Biochemist: How does a nanobody grip a helix where acidic, basic and greasy side chains sit close together? That is the problem on this RelE/ParE family toxin, from a Parabacteroides type II toxin-antitoxin system.

The target: MAYQVKWMPNAQSQRKEILYYGLQAFGLNAARKMRESIIHMADLLERNPYMGMQEPLLSHYTYTYRSFVFHANYKLVYRVDEATYTIIVVAIWDTRREPKSLANDIDL

The starting nanobody, numbered sequentially along the chain: QVKLQESGGGLVQPGESLTLSCAVSVRLSSFRSVGWYRQAPGKQREMVASILTSGVTFYLDSVKGRFTVSRDNTKNTVKLQMNSLKPEDTAIYYCNAYRSTSTSSADYWGQGTQVTVSS

Structure prediction before any mutation:
Amino acid sequence: MAYQVKWMPNAQSQRKEILYYGLQAFGLNAARKMRESIIHMADLLERNPYMGMQEPLLSHYTYTYRSFVFHANYKLVYRVDEATYTIIVVAIWDTRREPKSLANDIDL
Amino acid sequence: QVKLQESGGGLVQPGESLTLSCAVSVRLSSFRSVGWYRQAPGKQREMVASILTSGVTFYLDSVKGRFTVSRDNTKNTVKLQMNSLKPEDTAIYYCNAYRSTSTSSADYWGQGTQVTVSS
Repeated sequence: MAYQVKWMPNAQSQRKEILYYGLQAFGLNAARKMRESIIHMADLLERNPYMGMQEPLLSHYTYTYRSFVFHANYKLVYRVDEATYTIIVVAIWDTRREPKSLANDIDL
Repeated sequence: QVKLQESGGGLVQPGESLTLSCAVSVRLSSFRSVGWYRQAPGKQREMVASILTSGVTFYLDSVKGRFTVSRDNTKNTVKLQMNSLKPEDTAIYYCNAYRSTSTSSADYWGQGTQVTVSS
């Protein structure tokens, strides 16, 4: 089965913010490596849709959400839509933030 | 034409280390990524570690801090250093190389090497 990654609007915004912050705080090389990490993670998810652990902070919702830590301070939060073969990325989450805030930042 | 051959598997006790090696018959730079997957009996194959040409790495959460993937483009080899091995690491480990173009993609696999961690 060929899966495709789709980025929900909040996740797109979070991706842009992380890249902009990385460029401003740590320079061009760090921003490039972060961009490569995000691209490679999406590619890995397309080939391994269930590689992320089920996300306990979102366990009470209709969909099963999964997460994968791809950076010291960030994890990807997503769900798999088997009907459309789509990996729906709902957030790039800063793991230093208050865990209960995660549900407020995703597109359900 | 593309051949991947693993070595370095074996039987070890918990807490011990192993180094897996994979010889690749073509330039590693021809692949988007190289790395390691594993498959335990009755389970699906899972990604363990992946490394890009740029050196960016990804790891399965349960092996982070214990396993290190590396590549040597001069020797065309991919290595997996496995430290602090646990019984749940018991599996057949496969070397993987992934090639992708705008119109096609392909995974290349070795035959696998067995790693067994006994209690």

Structural biologist: The target helix presents Glu36, Ser37, His40, Met41, Asp43, Leu44 and Arg47, with Phe68 and Phe70 on a neighboring strand. Every structure here, and every verdict on whether binding rises, falls or holds, is computed rather than measured.

Biochemist: Take the nanobody mutations Val56→Tyr in CDR2 and Tyr98→Asn in CDR3.

Structural biologist: Predicted affinity falls sharply. Val56 only grazes target Glu36 and Ser37, while Tyr98 rests against target Arg47. The mutant has no reliable pose, so neither mutation can be singled out.

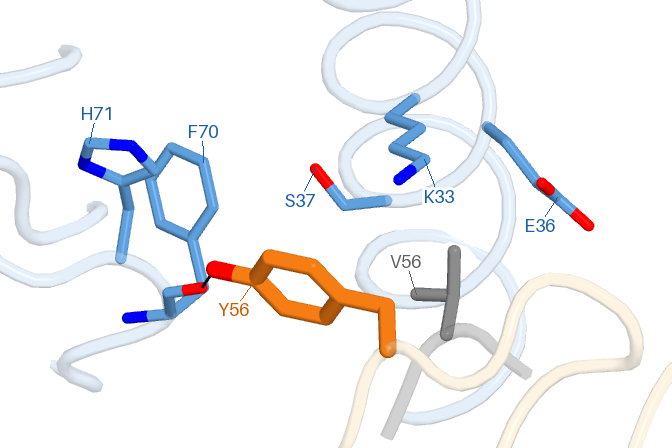
Val56→Tyr near target Glu36 and Ser37, with the old side chain gray, the new one orange and target residues blue. In every panel, a dashed line is a polar contact in that particular model; the text goes by what most predictions agree on, which may be fewer bonds.

Biochemist: What about Ser54→Gly in CDR2?

Structural biologist: It scores below the starting design. The serine hydrogen-bonds to target Glu36, and glycine has no hydroxyl to offer. That may be the cost, though the mutant's placement is uncertain.

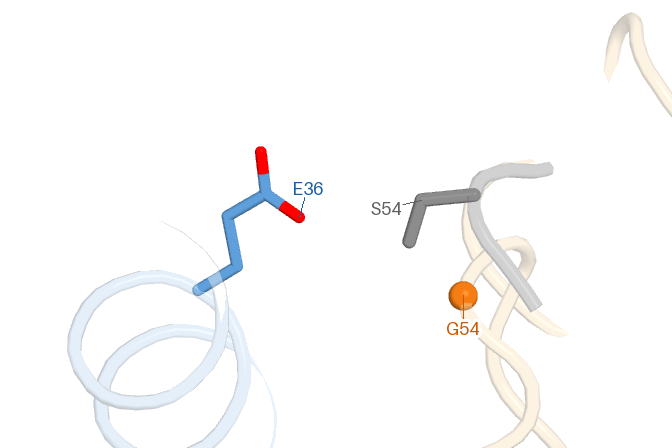
Ser54→Gly beside target Glu36.

Biochemist: And Val56→Tyr with Tyr59→Arg and Tyr98→Trp?

Structural biologist: The modelled interaction gets much weaker, with no trustworthy pose. Tyr59, in CDR2, only brushes target Phe68. Both mutants carrying Tyr56 fare badly, hinting at too much bulk there, but both also replace Tyr98.

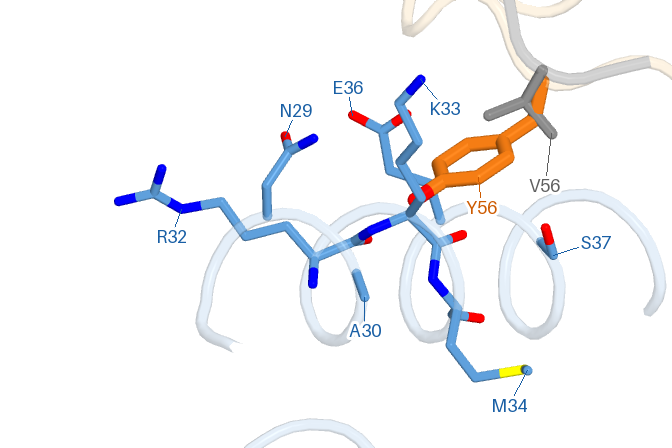
Val56→Tyr laid onto the earlier design's pose, near target Lys33, Glu36 and Ser37.

Biochemist: How does Ser33→Arg in CDR1 fare?

Structural biologist: It underperforms badly in silico. Ser33 lies at the edge of contact with target His40 and Arg47. No dependable pose emerges, but a long cation could plausibly crowd and repel that arginine.

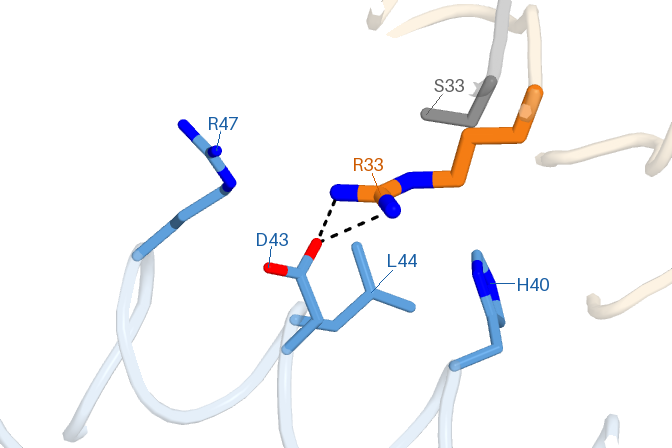
Ser33→Arg with target His40, Asp43 and Arg47.

Biochemist: And the opposite charge, Ser33→Asp?

Structural biologist: Predicted affinity rises, and this becomes the current lead. Asp33 forms a salt bridge with target Arg47, the likely source of the gain. Binder Ser54 also gains a hydrogen bond to target Ser37, while binder Ser50 and Phe58 lose contacts with target His40.

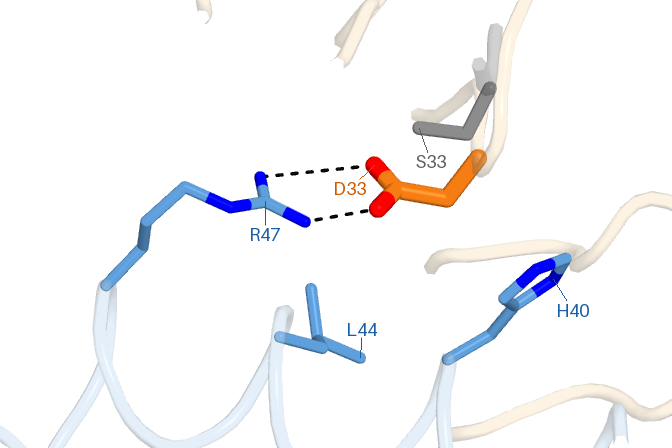
Ser33→Asp with target His40, Leu44 and Arg47.

Biochemist: What do Leu52→Gln, Phe58→Ile and Tyr98→Gln do together?

Structural biologist: They are computed to be strongly unfavorable. In the lead's CDR2, Leu52 lies against target Ser37 and His40, and Phe58 nestles among target residues including Met41, Leu44, Phe68 and Phe70. The mutations probably strip away nonpolar packing, but no clear pose shows which matters.

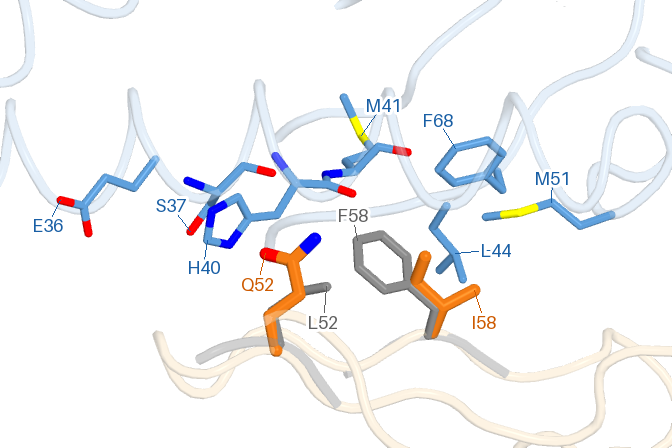
Phe58→Ile and Leu52→Gln laid onto the earlier design's pose, with target His40, Leu44 and Phe68.

Biochemist: Suppose the only mutation is Leu52→Phe.

Structural biologist: That outperforms the current lead in silico and replaces it. The pose shifts, and the ring meets target His40, Asp43 and Leu44. Binder Ser54 moves its hydrogen bond from target Ser37 to His40, which binder Val56 now touches too. The benefit may come from this reseating around the histidine.

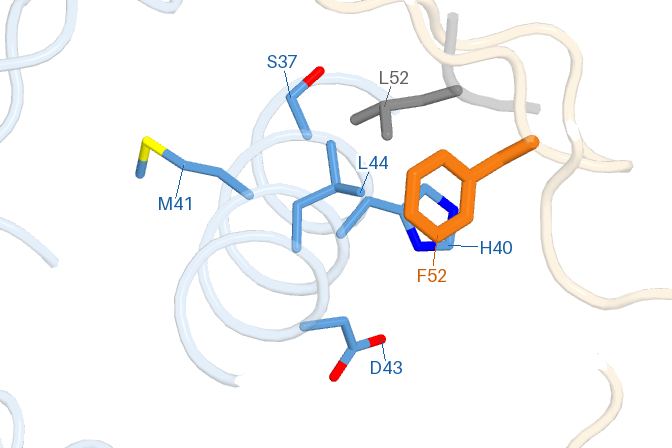
Leu52→Phe with target His40, Asp43 and Leu44.

Biochemist: What follows from Phe31→Leu in CDR1 with Val56→Ile?

Structural biologist: The modelled interaction gets stronger, and both are carried forward. Position 31 has no lasting target contact either way. Isoleucine keeps valine's contacts with target Ser37 and His40 and also reaches Glu36, although some contacts with Asp43 and Arg47 fade elsewhere. Its extra carbon may help, but the pair can't be separated.

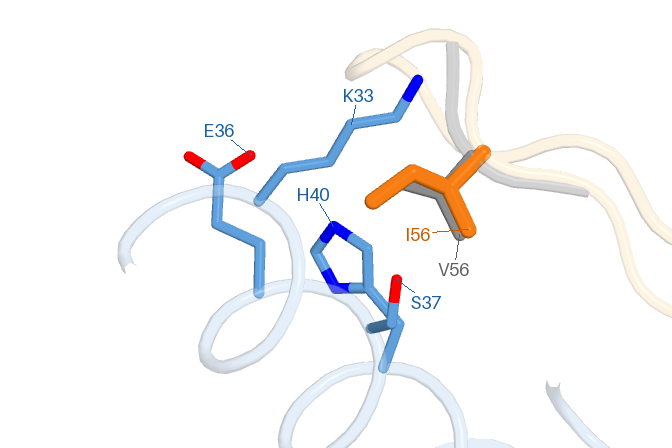
Val56→Ile with target Glu36, Ser37 and His40.

Biochemist: How about Phe52→Thr, Ile56→Val and Phe58→Ile?

Structural biologist: Predicted affinity is essentially unchanged, and the lead stays. Thr52 still touches target His40, Val56 lets go of it, and Ile58 keeps target Met41, Leu44 and Phe68 but not Phe70. Binder Ser50 takes over from Ser54 in hydrogen-bonding to His40. Apparently this set of smaller side chains offers an alternative fit.

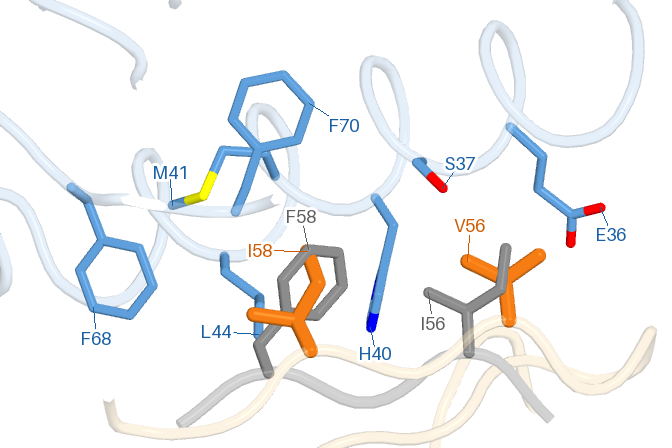
Phe58→Ile and Ile56→Val with target His40, Met41, Leu44 and Phe68.

Biochemist: And Thr53→Ser in CDR2, with Ala106→Ser and Asp107→Asn in CDR3?

Structural biologist: The mutant scores above the current lead and takes its place. Positions 53 and 106 make no persistent target contact. Asn107 gives up the aspartate's salt bridge to target Arg47, and binder Asp33 now sits near the like-charged target Asp43. These contacts don't explain the gain.

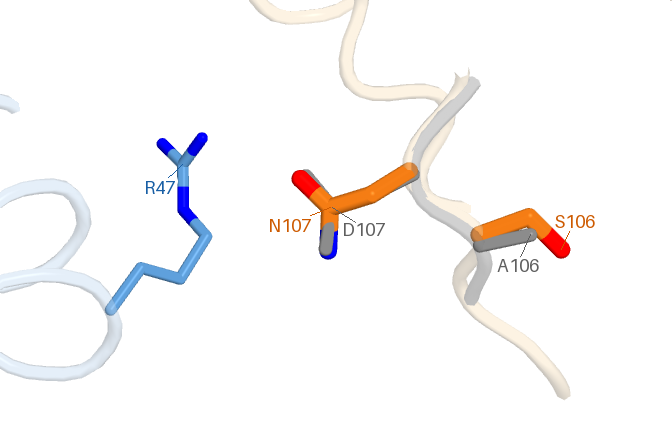
Asp107→Asn and Ala106→Ser, shown with target Arg47.

Biochemist: What happens with Ile56→Phe and Phe58→Arg?

Structural biologist: Predicted affinity drops steeply, and the complex has no convincing pose. Arginine would bring a charge into the nonpolar patch around target Leu44 and Phe68, and Phe56 might crowd the helix. Either could be responsible.

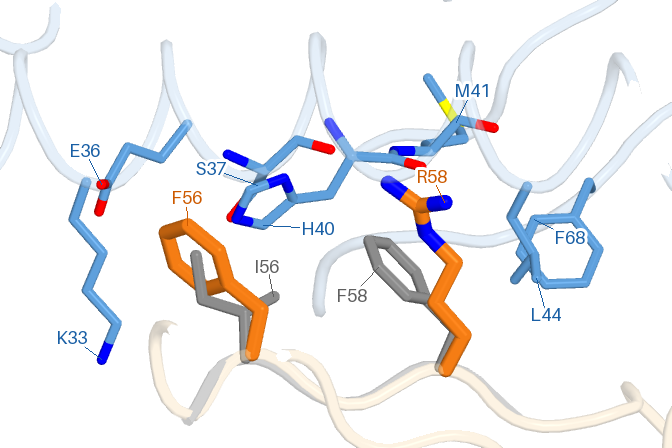
Phe58→Arg and Ile56→Phe laid onto the earlier design's pose, with target Ser37, His40, Leu44 and Phe68.

Biochemist: And Phe58→Gln alone?

Structural biologist: The modelled interaction weakens greatly. Glutamine still reaches target Met41, Leu44 and Phe70 but loses Ser37, His40 and Phe68. The binder's framework Met47 also comes away from Leu44 and Phe68. A polar amide seems a poor centerpiece for this hydrophobic cluster.

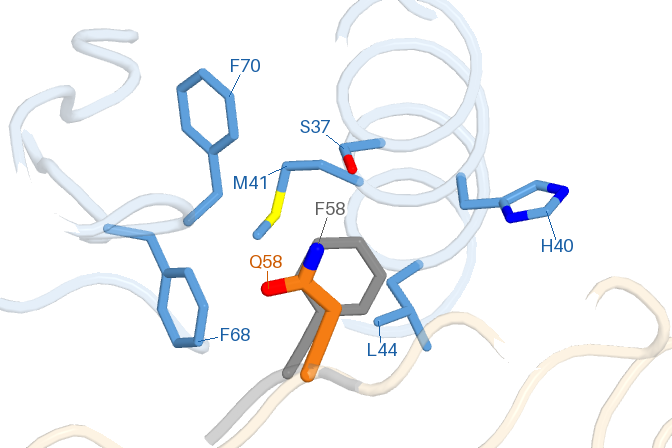
Phe58→Gln with target Met41, Leu44, Phe68 and Phe70.

Biochemist: What does Asp33→Tyr do?

Structural biologist: It scores far below the current lead. Tyrosine leans on target Leu44 and removes the like-charge pairing with target Asp43, but forfeits the salt bridge to Arg47. That bridge appears to be worth more.

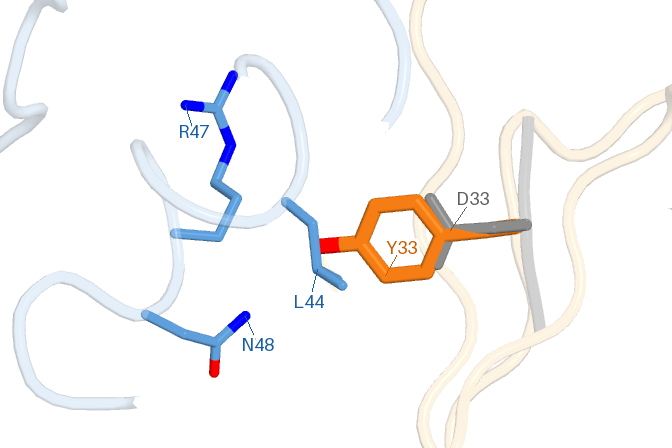
Asp33→Tyr with target Leu44, Arg47 and Asn48.

Biochemist: Consider Asp33→Arg, Phe52→Val and Phe58→Arg.

Structural biologist: The combination is computed to be highly unfavorable, and its pose is unresolved. It reverses the charge facing target Arg47, shrinks a side chain on target His40 and puts a cation by the nonpolar patch. Any of these might contribute.

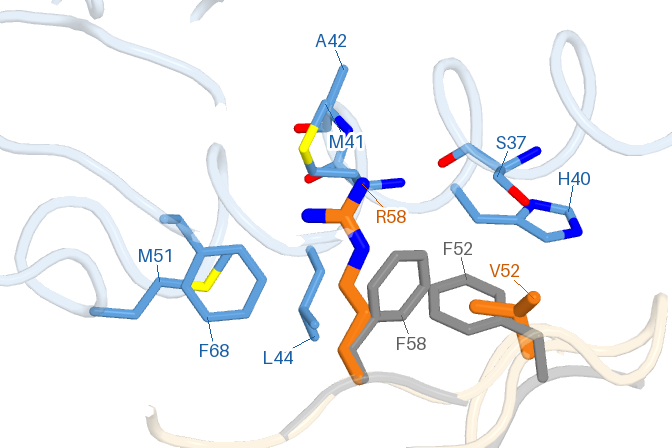
Phe58→Arg and Phe52→Val laid onto the earlier design's pose, with target His40, Leu44 and Phe68.

Biochemist: Where does Phe58→Thr land?

Structural biologist: Far below the lead in predicted affinity. Threonine hydrogen-bonds to target His40 and still touches Leu44 and Phe68, but no longer meets Ser37, Met41 or Phe70. The new polar contact seemingly can't repay the lost hydrophobic surface.

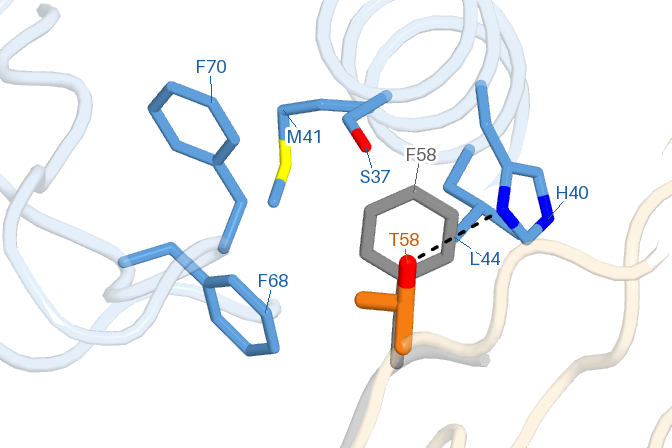
Phe58→Thr with target His40, Met41, Leu44 and Phe70.

Biochemist: And Ser50→Asp in CDR2 with Ile56→Val?

Structural biologist: That underperforms the lead in silico. Asp50 lies against target Leu44 as serine does, but gains no salt bridge, and binder Met47 loses that leucine. Val56 slips off target Ser37. An unpaired charge beside a greasy residue may be costly, though the valine could share the blame.

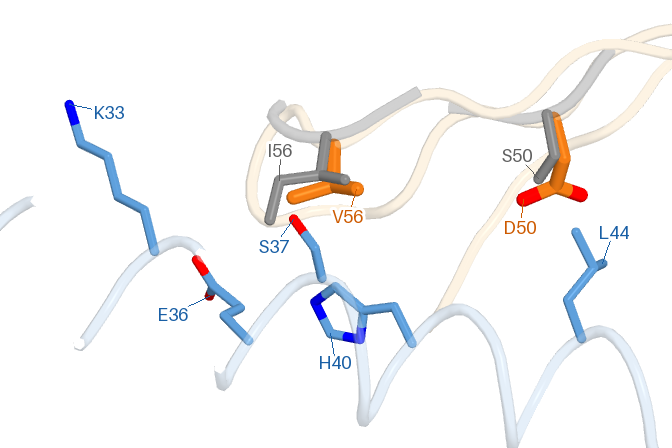
Ile56→Val and Ser50→Asp with target Ser37, His40 and Leu44.

Biochemist: What if Phe52→Leu restores the original residue?

Structural biologist: Predicted affinity falls a long way. Leucine touches target His40 and Met41, and binder Arg32 gains a hydrogen bond to His40. However, binder Ser54 loses its own, and Ile56 loses target Glu36 and His40. The ring may matter mostly for how it seats the neighboring CDR2 residues.

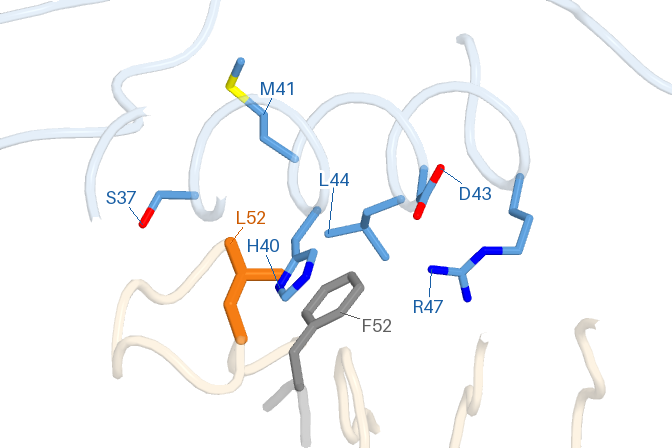
Phe52→Leu with target His40, Met41 and Leu44.

Biochemist: How do Asp33→Tyr, Ile56→Val and Phe58→Ile combine?

Structural biologist: The modelled interaction is much weaker, with no credible pose. Val56 and Ile58 are tolerated alongside Thr52, whereas Tyr33 is damaging alone. Losing the bridge to target Arg47 is therefore a likely cause, though the background differs.

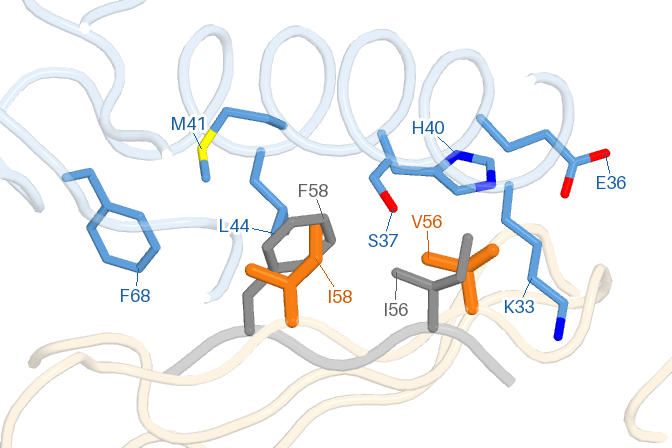
Phe58→Ile and Ile56→Val laid beside target Ser37, His40, Leu44 and Phe68.

Biochemist: And Tyr98→Glu?

Structural biologist: It is computed to be very unfavorable. Glutamate keeps tyrosine's contact with target Arg47 and adds a salt bridge, so the contacts alone don't account for this. Perhaps the ring covers the arginine better, or another acid near binder Asp33 and target Asp43 is too much.

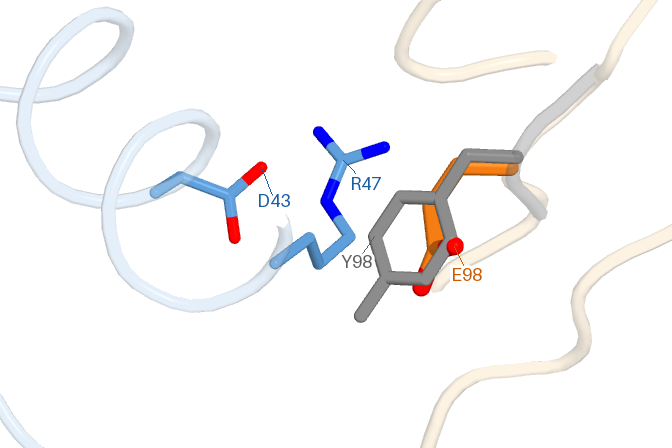
Tyr98→Glu with target Asp43 and Arg47.

Biochemist: Which design comes out best overall?

Structural biologist: The one carrying Phe31→Leu, Ser33→Asp, Leu52→Phe, Thr53→Ser, Val56→Ile, Ala106→Ser and Asp107→Asn. It scores far above the start in silico, with a confidently predicted interface.

Its sequence: QVKLQESGGGLVQPGESLTLSCAVSVRLSSLRDVGWYRQAPGKQREMVASIFSSGITFYLDSVKGRFTVSRDNTKNTVKLQMNSLKPEDTAIYYCNAYRSTSTSSSNYWGQGTQVTVSS

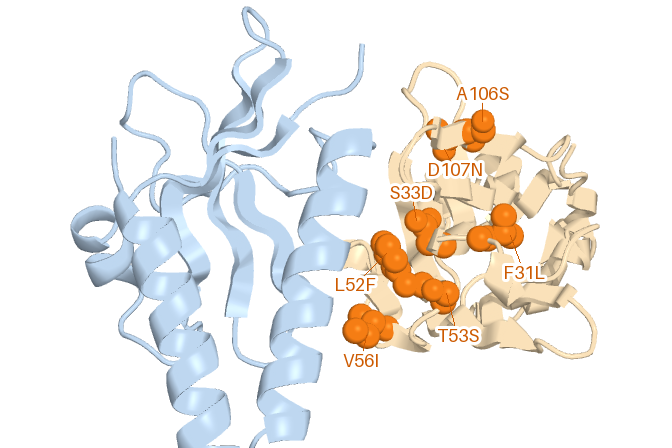
The final complex, with the target pale blue, the binder pale orange and side chains that differ from the start as orange spheres.

Biochemist: So what does this target want from a binder?

Structural biologist: The predictions favor a hydrophobic side chain at binder position 58, against target Met41, Leu44, Phe68 and Phe70, with binder Met47 alongside. Phenylalanine serves well, while isoleucine holds level only in combination with Thr52 and Val56. Around target His40, they favor binder Phe52, a hydrogen-bonding Ser54 and a branched aliphatic residue such as Ile56.

At target Arg47, they favor a salt bridge from binder Asp33 and packing from Tyr98. Binder Arg32 pairs with target Asp43, and framework Tyr37 and Lys64 hydrogen-bond to target Asn48 and the Val69 backbone, though none of those positions is varied.

In the binder, the predictions argue against polar residues at 58, arginine or tyrosine at 33, leucine at 52 and glycine at 54, and less certainly against aromatics at 56 or an acid at 50. Extra acids around target Arg47 are no sure gain either: Glu98 makes a salt bridge and predicted affinity still falls, while the best design does without the one from Asp107.